Side-chain changes in a nanobody modelled against ApaG

The target is the Co2+/Mg2+ efflux protein ApaG from a Marinimicrobia bacterium.

Target sequence: MKNNVIITVKSKYLADKSLPQKSYFLFSYKVNILNKRADSVRLISRYWNIIDGDGNNEDIYGPGVVGQQPWIKKNERFEYTSYCPLKTPIGKMGGAFQMTKDEIEFFDVPILHFELAANQELN

Starting nanobody, numbered sequentially along the chain: EVQLVESGGGLVEAGGSLRLSCVASGLTFSSYDMAWFRQVPGQEREFVSHIFWDGTTTYYADSVKGRFTISRDNAKNAMYLQMNELKPDDTAVYYCAAAPLGFFGLDLPSSYSFWGQGTQVTVSS

The predicted pose of the binder on its target:
Amino acid sequence: MKNNVIITVKSKYLADKSLPQKSYFLFSYKVNILNKRADSVRLISRYWNIIDGDGNNEDIYGPGVVGQQPWIKKNERFEYTSYCPLKTPIGKMGGAFQMTKDEIEFFDVPILHFELAANQELN
Amino acid sequence: EVQLVESGGGLVEAGGSLRLSCVASGLTFSSYDMAWFRQVPGQEREFVSHIFWDGTTTYYADSVKGRFTISRDNAKNAMYLQMNELKPDDTAVYYCAAAPLGFFGLDLPSSYSFWGQGTQVTVSS
Repeated sequence: MKNNVIITVKSKYLADKSLPQKSYFLFSYKVNILNKRADSVRLISRYWNIIDGDGNNEDIYGPGVVGQQPWIKKNERFEYTSYCPLKTPIGKMGGAFQMTKDEIEFFDVPILHFELAANQELN
Repeated sequence: EVQLVESGGGLVEAGGSLRLSCVASGLTFSSYDMAWFRQVPGQEREFVSHIFWDGTTTYYADSVKGRFTISRDNAKNAMYLQMNELKPDDTAVYYCAAAPLGFFGLDLPSSYSFWGQGTQVTVSS
């Protein structure tokens, strides 16, 4: 890994909270951040790019994640769950976390786009 | 008409405790995520805490983690915030907020569709 911060994301379609007849498809996503650097890093801000099945884009920026700007020590993990609604049964998310080791210099840790897909009975 | 009504604010000395309540009407409460935000005049609303519709998962801002506890009672259409070890920096108007489920960020005010009128909490030093 070029920056030695490993981000993995597991998504889940929430069928019981979705309303497909109203074009409302809800997903949860669980983010796991593993710091494999030799030093501690702090998560400062997040960027998400969301693309639905029709190709519509949305860009979301915010400070921290889930109200927190954690310091993540060497070999430590930080994990959280949040939600993404889509107007289509399939789409994708990706983005970046802005991090720092010293609160002076900042770097982005990219999050490669991952798929959001509803578990539908029809194909 | 959806209404969220906060109560339990007041004046308390540093180190003290308060319990805020938010009672909801006009919505199916168990279908909504709930949150507390707070605001100091001249500043943007600050995320305090979030609780999932079913009560199973909670999140807290760094500034309150370990001191505040969010809870909900879906049978009473109510959400609560137990605030312990209060500090002068906790002085603010506290708002209850509701969303059908947290969008794009459960800590962003834009994710919430309904808001209460607020209750003042003042922590004296």

All structures and binding outcomes here are computed predictions, and none has been measured experimentally.

The first candidate changes binder Trp53 to Val in CDR2, and is expected to bind less avidly than the reference (the best design so far, here the starting nanobody). Trp53 packs against target Lys17 and Tyr83, whereas the valine variant cannot be placed with confidence. A short, branched side chain probably cannot span the surface covered by the indole. The change is dropped.

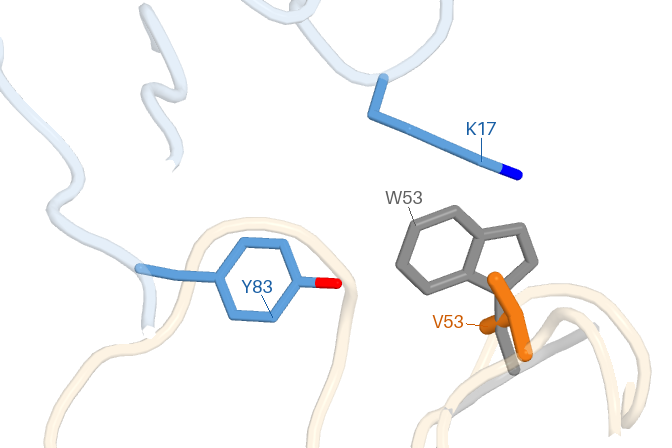
Trp53 to Val, overlaid on the reference pose, with the old side chain in gray, the new one in orange and target Lys17 and Tyr83 in blue. Each close-up shows one of several predicted models, with close polar atoms joined by dashes; only those that persist from model to model count as bonds in the text.

With Gly105 to Ser, Asp107 to Asn and Leu108 to Ile in CDR3, the complex is predicted to be far less stable. In the reference, Asp107 forms a salt bridge with target Arg46 and hydrogen bonds to the backbone of target Val66 and Gly67, while Gly105 and Leu108 only graze the target. The candidate has no reliable pose and is discarded. Loss of the charge is a plausible cause, though the three changes cannot be separated.

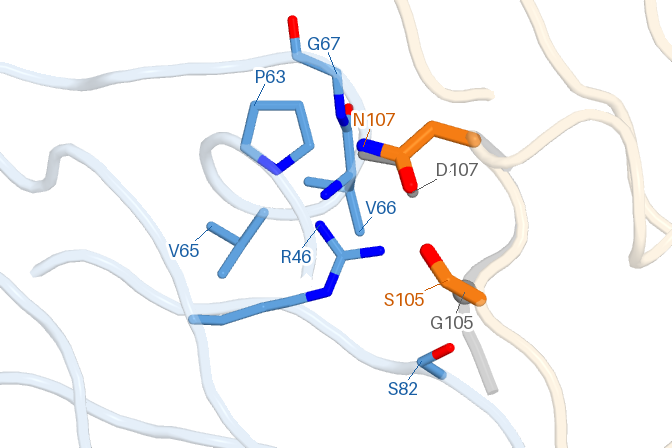
Asp107 to Asn and Gly105 to Ser, overlaid on the reference pose near target Arg46, Val66, Gly67 and Ser82.

Following Gly102 to Phe and Phe104 to Tyr in CDR3, predicted binding is essentially unaltered. Phe102 packs on target Leu26 and Tyr83, and its backbone hydrogen bonds to target Tyr24. Tyr104 keeps the packing on target Ile50, Glu58 and Ile60, trading contact with Pro85 for a hydrogen bond to Glu58. The added contacts bring no evident net benefit, and the reference stands.

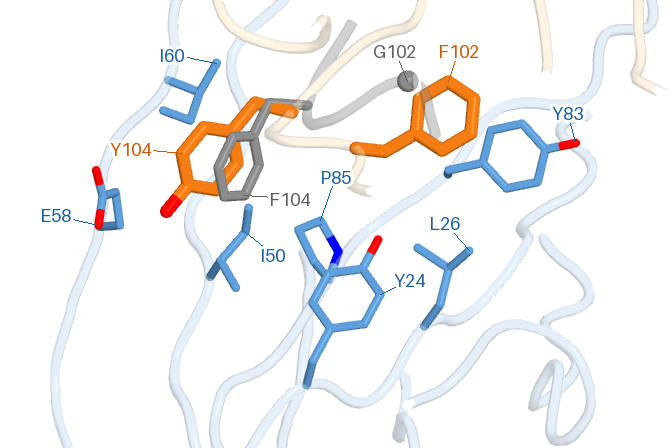
Phe104 to Tyr and Gly102 to Phe, with target Tyr24, Leu26, Ile50, Glu58, Ile60, Tyr83 and Pro85.

Introducing Tyr59 to Val in CDR2, with Phe103 to Tyr and Phe104 to Gly in CDR3, is predicted to make binding tighter. The pose shifts. Tyr59 lay against target Val66 and Tyr80 and hydrogen bonded to the Thr81 backbone, whereas Val59 packs on target Tyr83. Tyr103 is peripheral, and Gly104 gives up the packing of the former ring. Elsewhere, binder Phe52 gains target Leu26, Trp53 exchanges packing on target Lys17 for a hydrogen bond to its backbone, and framework Tyr60 loses a hydrogen bond to target Gln68. Removing bulk may let the nanobody settle more favorably, but no single change can be credited. This candidate becomes the reference.

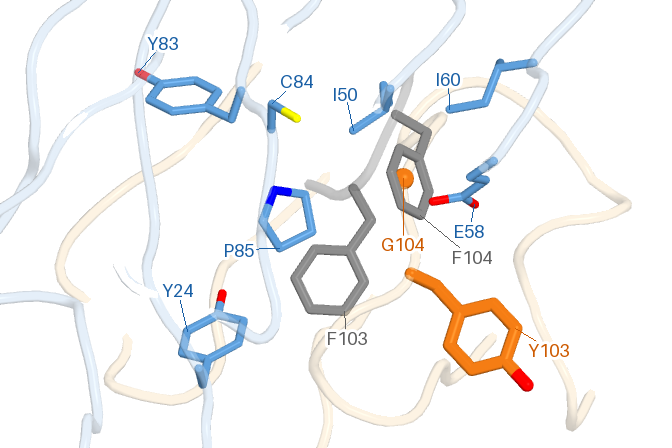
Phe104 to Gly and Phe103 to Tyr, with target Tyr24, Ile50, Glu58, Ile60, Tyr83 and Pro85.

The candidate carrying Thr57 to Lys, Gly104 to Leu and Leu106 to Phe is expected to bind far less avidly than the reference. Lys57 in CDR2 loses the threonine's hydrogen bond to target Lys17 and puts like charges together. Leu104 restores packing around target Ile50 and Ile60, while residue 106 moves from target Tyr83 to Val66. Hydrogen bonds from binder Trp53 and Asp107 to the backbone of target Lys17 and Gly67, respectively, also disappear. These polar losses may outweigh the new packing, and none of the changes is kept.

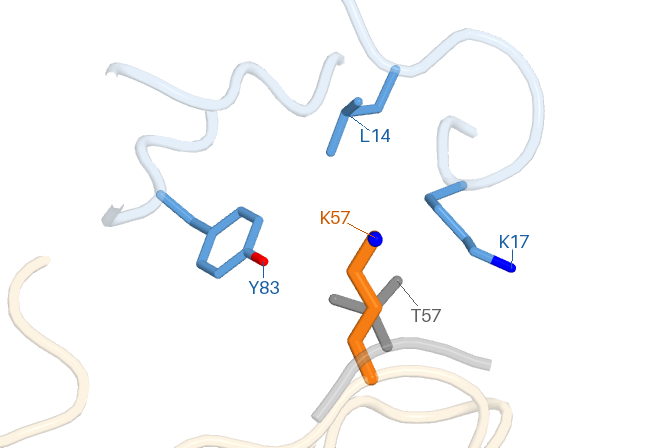
Thr57 to Lys, with target Leu14, Lys17 and Tyr83.

With Asp107 to Trp alone, the modelled complex is much less stable. No convincing pose emerges, and the change is rejected. An indole cannot replace a small carboxylate that both pairs with target Arg46 and accepts hydrogen bonds from the Val66 and Gly67 loop. Together with the earlier asparagine variant, this suggests that the position needs a compact negative charge.

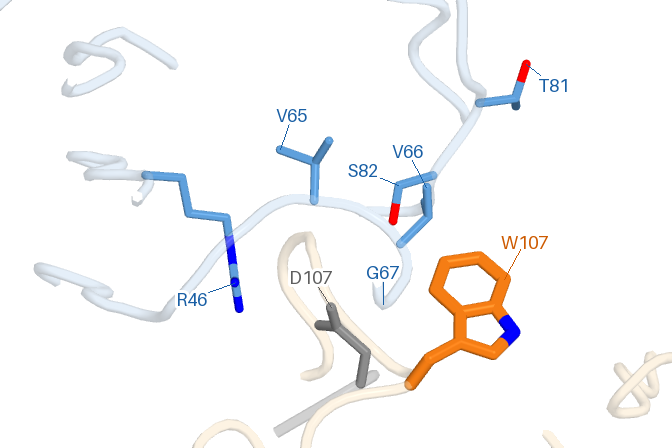
Asp107 to Trp, with target Arg46, Val65, Val66 and Gly67.

Following Gly105 to Lys, predicted binding is reduced. The glycine only brushes target Arg46 and Ile60, whereas the lysine forms a salt bridge with target Glu58 and packs on Ile60. However, binder Leu108 loses its contact with target Gly62. The new ion pair may not repay a disturbance of CDR3 or the placement of a positive charge near Arg46. Glycine is retained.

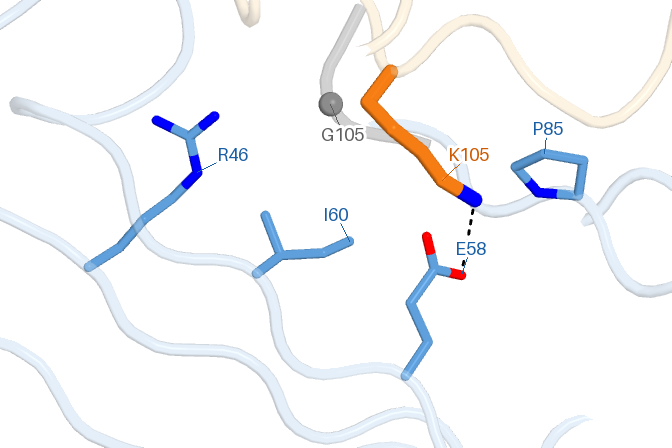
Gly105 to Lys, with target Arg46, Glu58, Ile60 and Pro85.

Changing Leu101 to Pro in CDR3 is expected to make binding much weaker. Leu101 packs against Tyr24 in a target loop, and the proline variant has no dependable pose. Proline shortens the side chain's reach and restricts the backbone, either of which could unsettle the binder loop. The reference is unchanged.

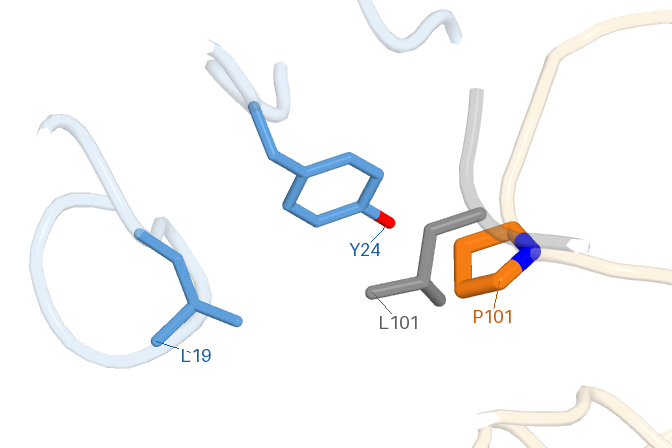
Leu101 to Pro, with target Leu19 and Tyr24.

The candidate with Phe52 to Val and Thr56 to Gln in CDR2 is predicted to bind far less avidly than the reference. Phe52 rests on the target strand residues Leu26 and Tyr83, and Thr56 hydrogen bonds to target Lys17. The variant's position is unresolved. Valine may be too small for this hydrophobic patch and glutamine too long for the hydrogen bond, but their effects are confounded. Both are set aside.

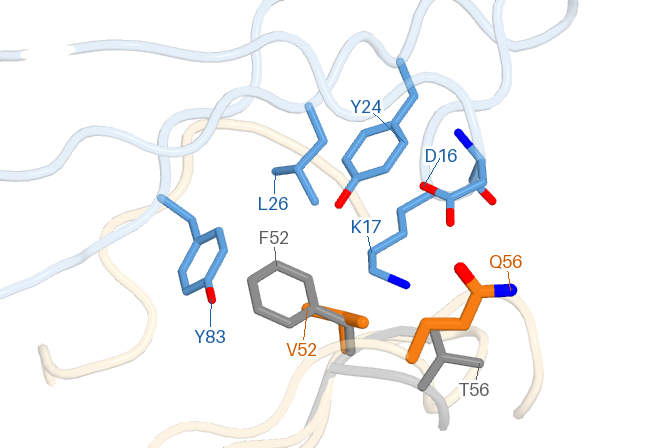
Phe52 to Val and Thr56 to Gln, overlaid on the reference pose near target Lys17, Leu26 and Tyr83.

After Thr56 to Trp, Thr57 to Glu and Leu101 to Trp, the complex is computed to be far less stable. The candidate removes both threonine hydroxyls that engage target Lys17 and puts a large ring beside target Tyr24. Glutamate could in principle pair with the lysine, but no trustworthy pose supports this. Crowding or lost hydrogen bonds could be responsible, and the changes are dropped.

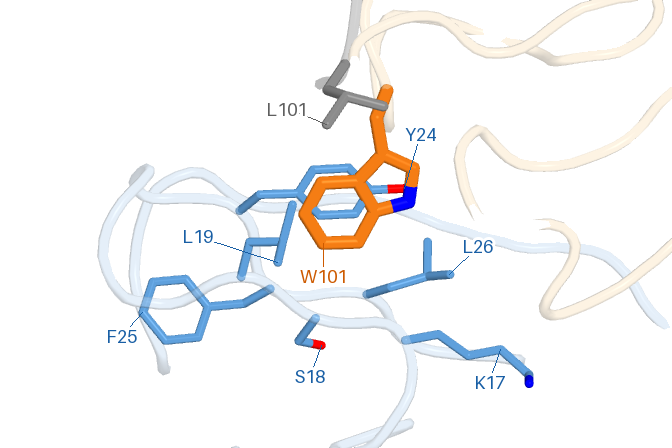
Leu101 to Trp, overlaid on the reference pose near target Lys17, Leu19, Tyr24 and Leu26.

Following Tyr103 to Phe, which restores the starting residue, predicted binding is enhanced. Either ring makes only glancing contact with target Pro85, so local contacts do not explain the gain. Elsewhere, binder Trp53 recovers its packing on target Lys17. The result suggests that Tyr103 was not the helpful part of the earlier triple change. This candidate becomes the reference.

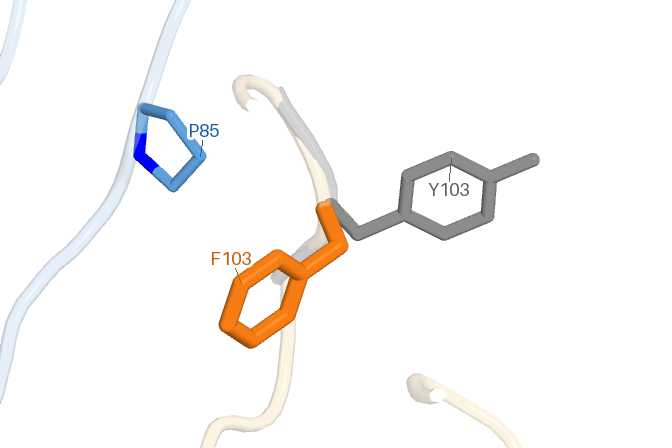
Tyr103 to Phe, beside target Pro85.

Introducing Thr57 to Asn and Gly104 to Ser is expected to make binding weaker. Ser104 gains a hydrogen bond to target Glu58 and packs on Ile60, but Asn57 loses the threonine's hold on target Lys17 and Tyr83. Binder Trp53 also lets go of Lys17, and binder Ser31 loses a hydrogen bond to target Lys22. Loosening around this target loop probably outweighs the gain at Glu58. Neither change is kept.

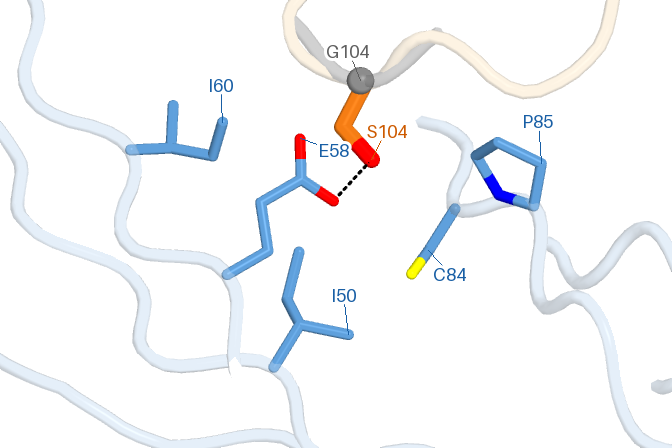
Gly104 to Ser, with target Ile50, Glu58, Ile60 and Pro85.

The Leu108 to Phe mutant is predicted to bind far less avidly than the reference. Leu108 packs against Gly62 in a target strand, and the mutant yields no well-defined complex. Packing on glycine means lying close to the backbone, where a larger, rigid ring may not fit. Leucine stays.

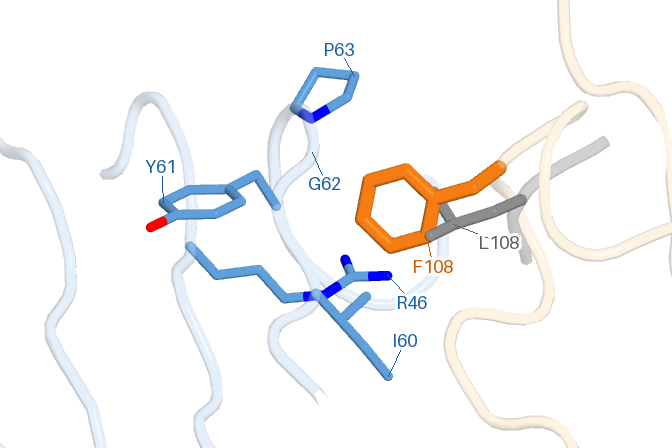
Leu108 to Phe, with target Arg46, Ile60, Tyr61, Gly62 and Pro63.

With Thr56 to Val and Phe103 to Pro, the predicted complex is much less stable. Valine resembles threonine in shape but lacks its hydroxyl, and the hydrogen bond to target Lys17 is lost, as is that from binder Trp53 to the Lys17 backbone. Pro103 packs on target Glu58 but may distort CDR3. Either change could account for the decline, and both are discarded.

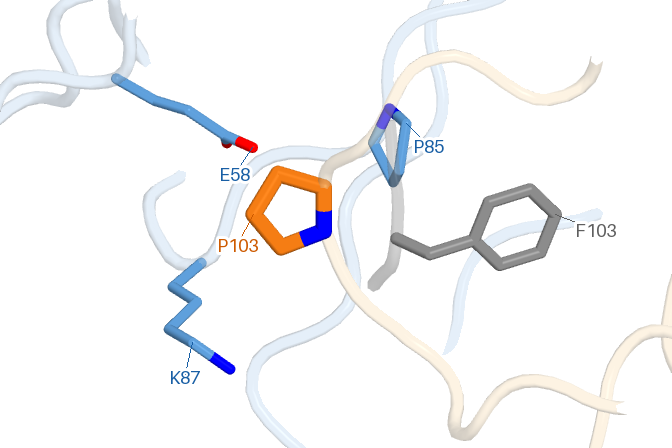
Phe103 to Pro, with target Glu58, Pro85 and Lys87.

Following Phe52 to Trp, Thr57 to Ile and Gly105 to Val, predicted binding is greatly reduced. The candidate enlarges the ring that sits on target Leu26 and Tyr83, removes a hydroxyl that engages target Lys17 and adds a branched side chain to CDR3 near target Arg46. With no credible pose, their contributions cannot be distinguished. The reference stands.

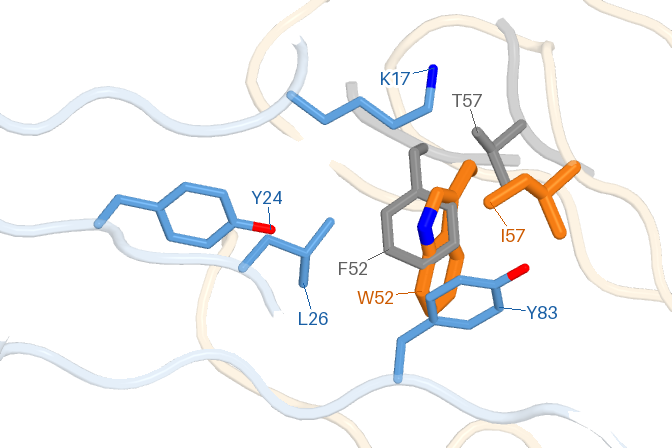
Phe52 to Trp and Thr57 to Ile, with target Lys17, Tyr24, Leu26 and Tyr83.

Introducing Ala99 to Val and Leu108 to Ser in CDR3 is expected to make binding much weaker. Ala99 has no consistent target contact, so any effect there is probably on loop shape, while serine removes the nonpolar bulk that lies on target Gly62. The pose is uncertain and the changes are dropped. Alongside the phenylalanine variant, this is consistent with a narrow size preference at position 108.

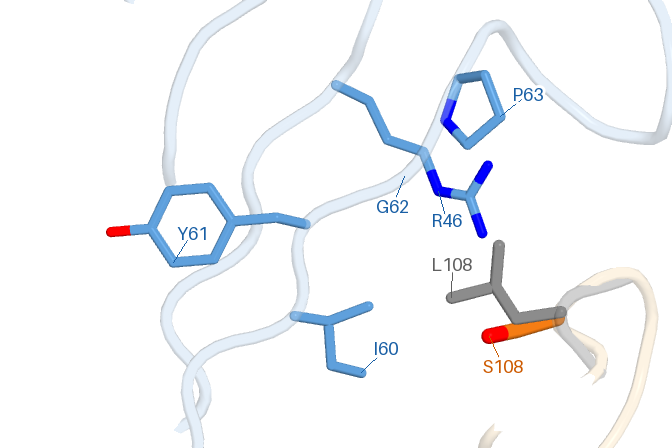
Leu108 to Ser, overlaid on the reference pose near target Arg46, Ile60 and Gly62.

The candidate with Leu101 to Phe and Gly104 to Phe is expected to bind more avidly than the reference. Phe101 keeps the contact with target Tyr24, now between aromatic rings. Where glycine scarcely met the target, Phe104 packs among the strand residues Tyr29, Trp48, Ile50, Ile60, Cys84 and Met93. Binder Trp53 leaves target Lys17 and hydrogen bonds to Tyr24, and binder Ser31 releases target Lys22. Filling the hydrophobic pocket is a likely source of the gain, although neither change is tested alone. Both are carried forward.

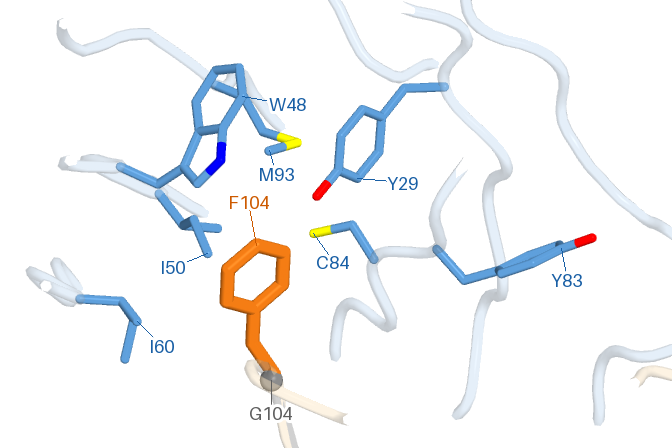
Gly104 to Phe, with target Tyr29, Trp48, Ile50, Ile60, Cys84 and Met93.

This candidate is the best overall, with a confidently modelled interface and far stronger predicted binding than the starting nanobody.

Final sequence: EVQLVESGGGLVEAGGSLRLSCVASGLTFSSYDMAWFRQVPGQEREFVSHIFWDGTTTVYADSVKGRFTISRDNAKNAMYLQMNELKPDDTAVYYCAAAPFGFFGLDLPSSYSFWGQGTQVTVSS

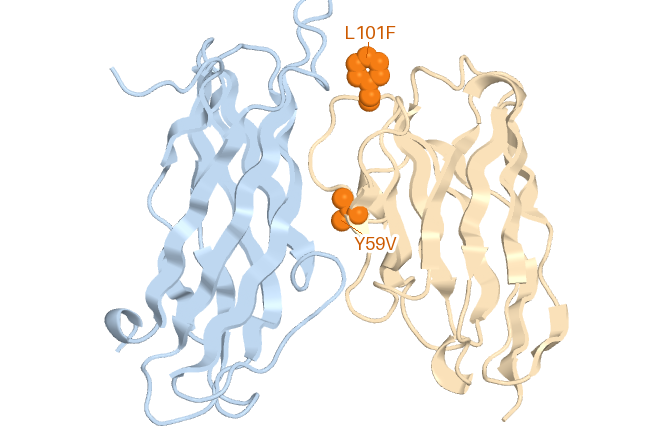
The final complex, with the target in pale blue, the binder in pale orange and side chains that differ from the start as orange spheres.

Only Tyr59 to Val and Leu101 to Phe distinguish it from the start. Phe104 is the original residue, yet it now reaches target Tyr29, Trp48, Cys84 and Met93, suggesting that its value depends on how the rest of the binder positions it.

The predictions favor a binder that joins a polar anchor to well-fitted hydrophobic contacts. In CDR3, they favor Asp107 against target Arg46 and the Val66 and Gly67 backbone, Leu108 beside it, Phe104 in the hydrophobic pocket and Phe101 on target Tyr24, with glycine at 105 and phenylalanine over tyrosine at 103. Around target Tyr83, they favor Phe52 and the smaller aliphatic residues Val59 and Leu106. At the neighboring target loops, they favor the large ring of Trp53 by Leu19 and Tyr24, and the short, hydroxyl-bearing Thr56 and Thr57 by Lys17. They disfavor removing the charge at 107, resizing 52 or 108, shrinking 53, replacing either threonine and placing proline at 101 or 103, although several of these preferences rest on combined changes. No candidate that adds a polar bond to target Glu58 improves predicted binding.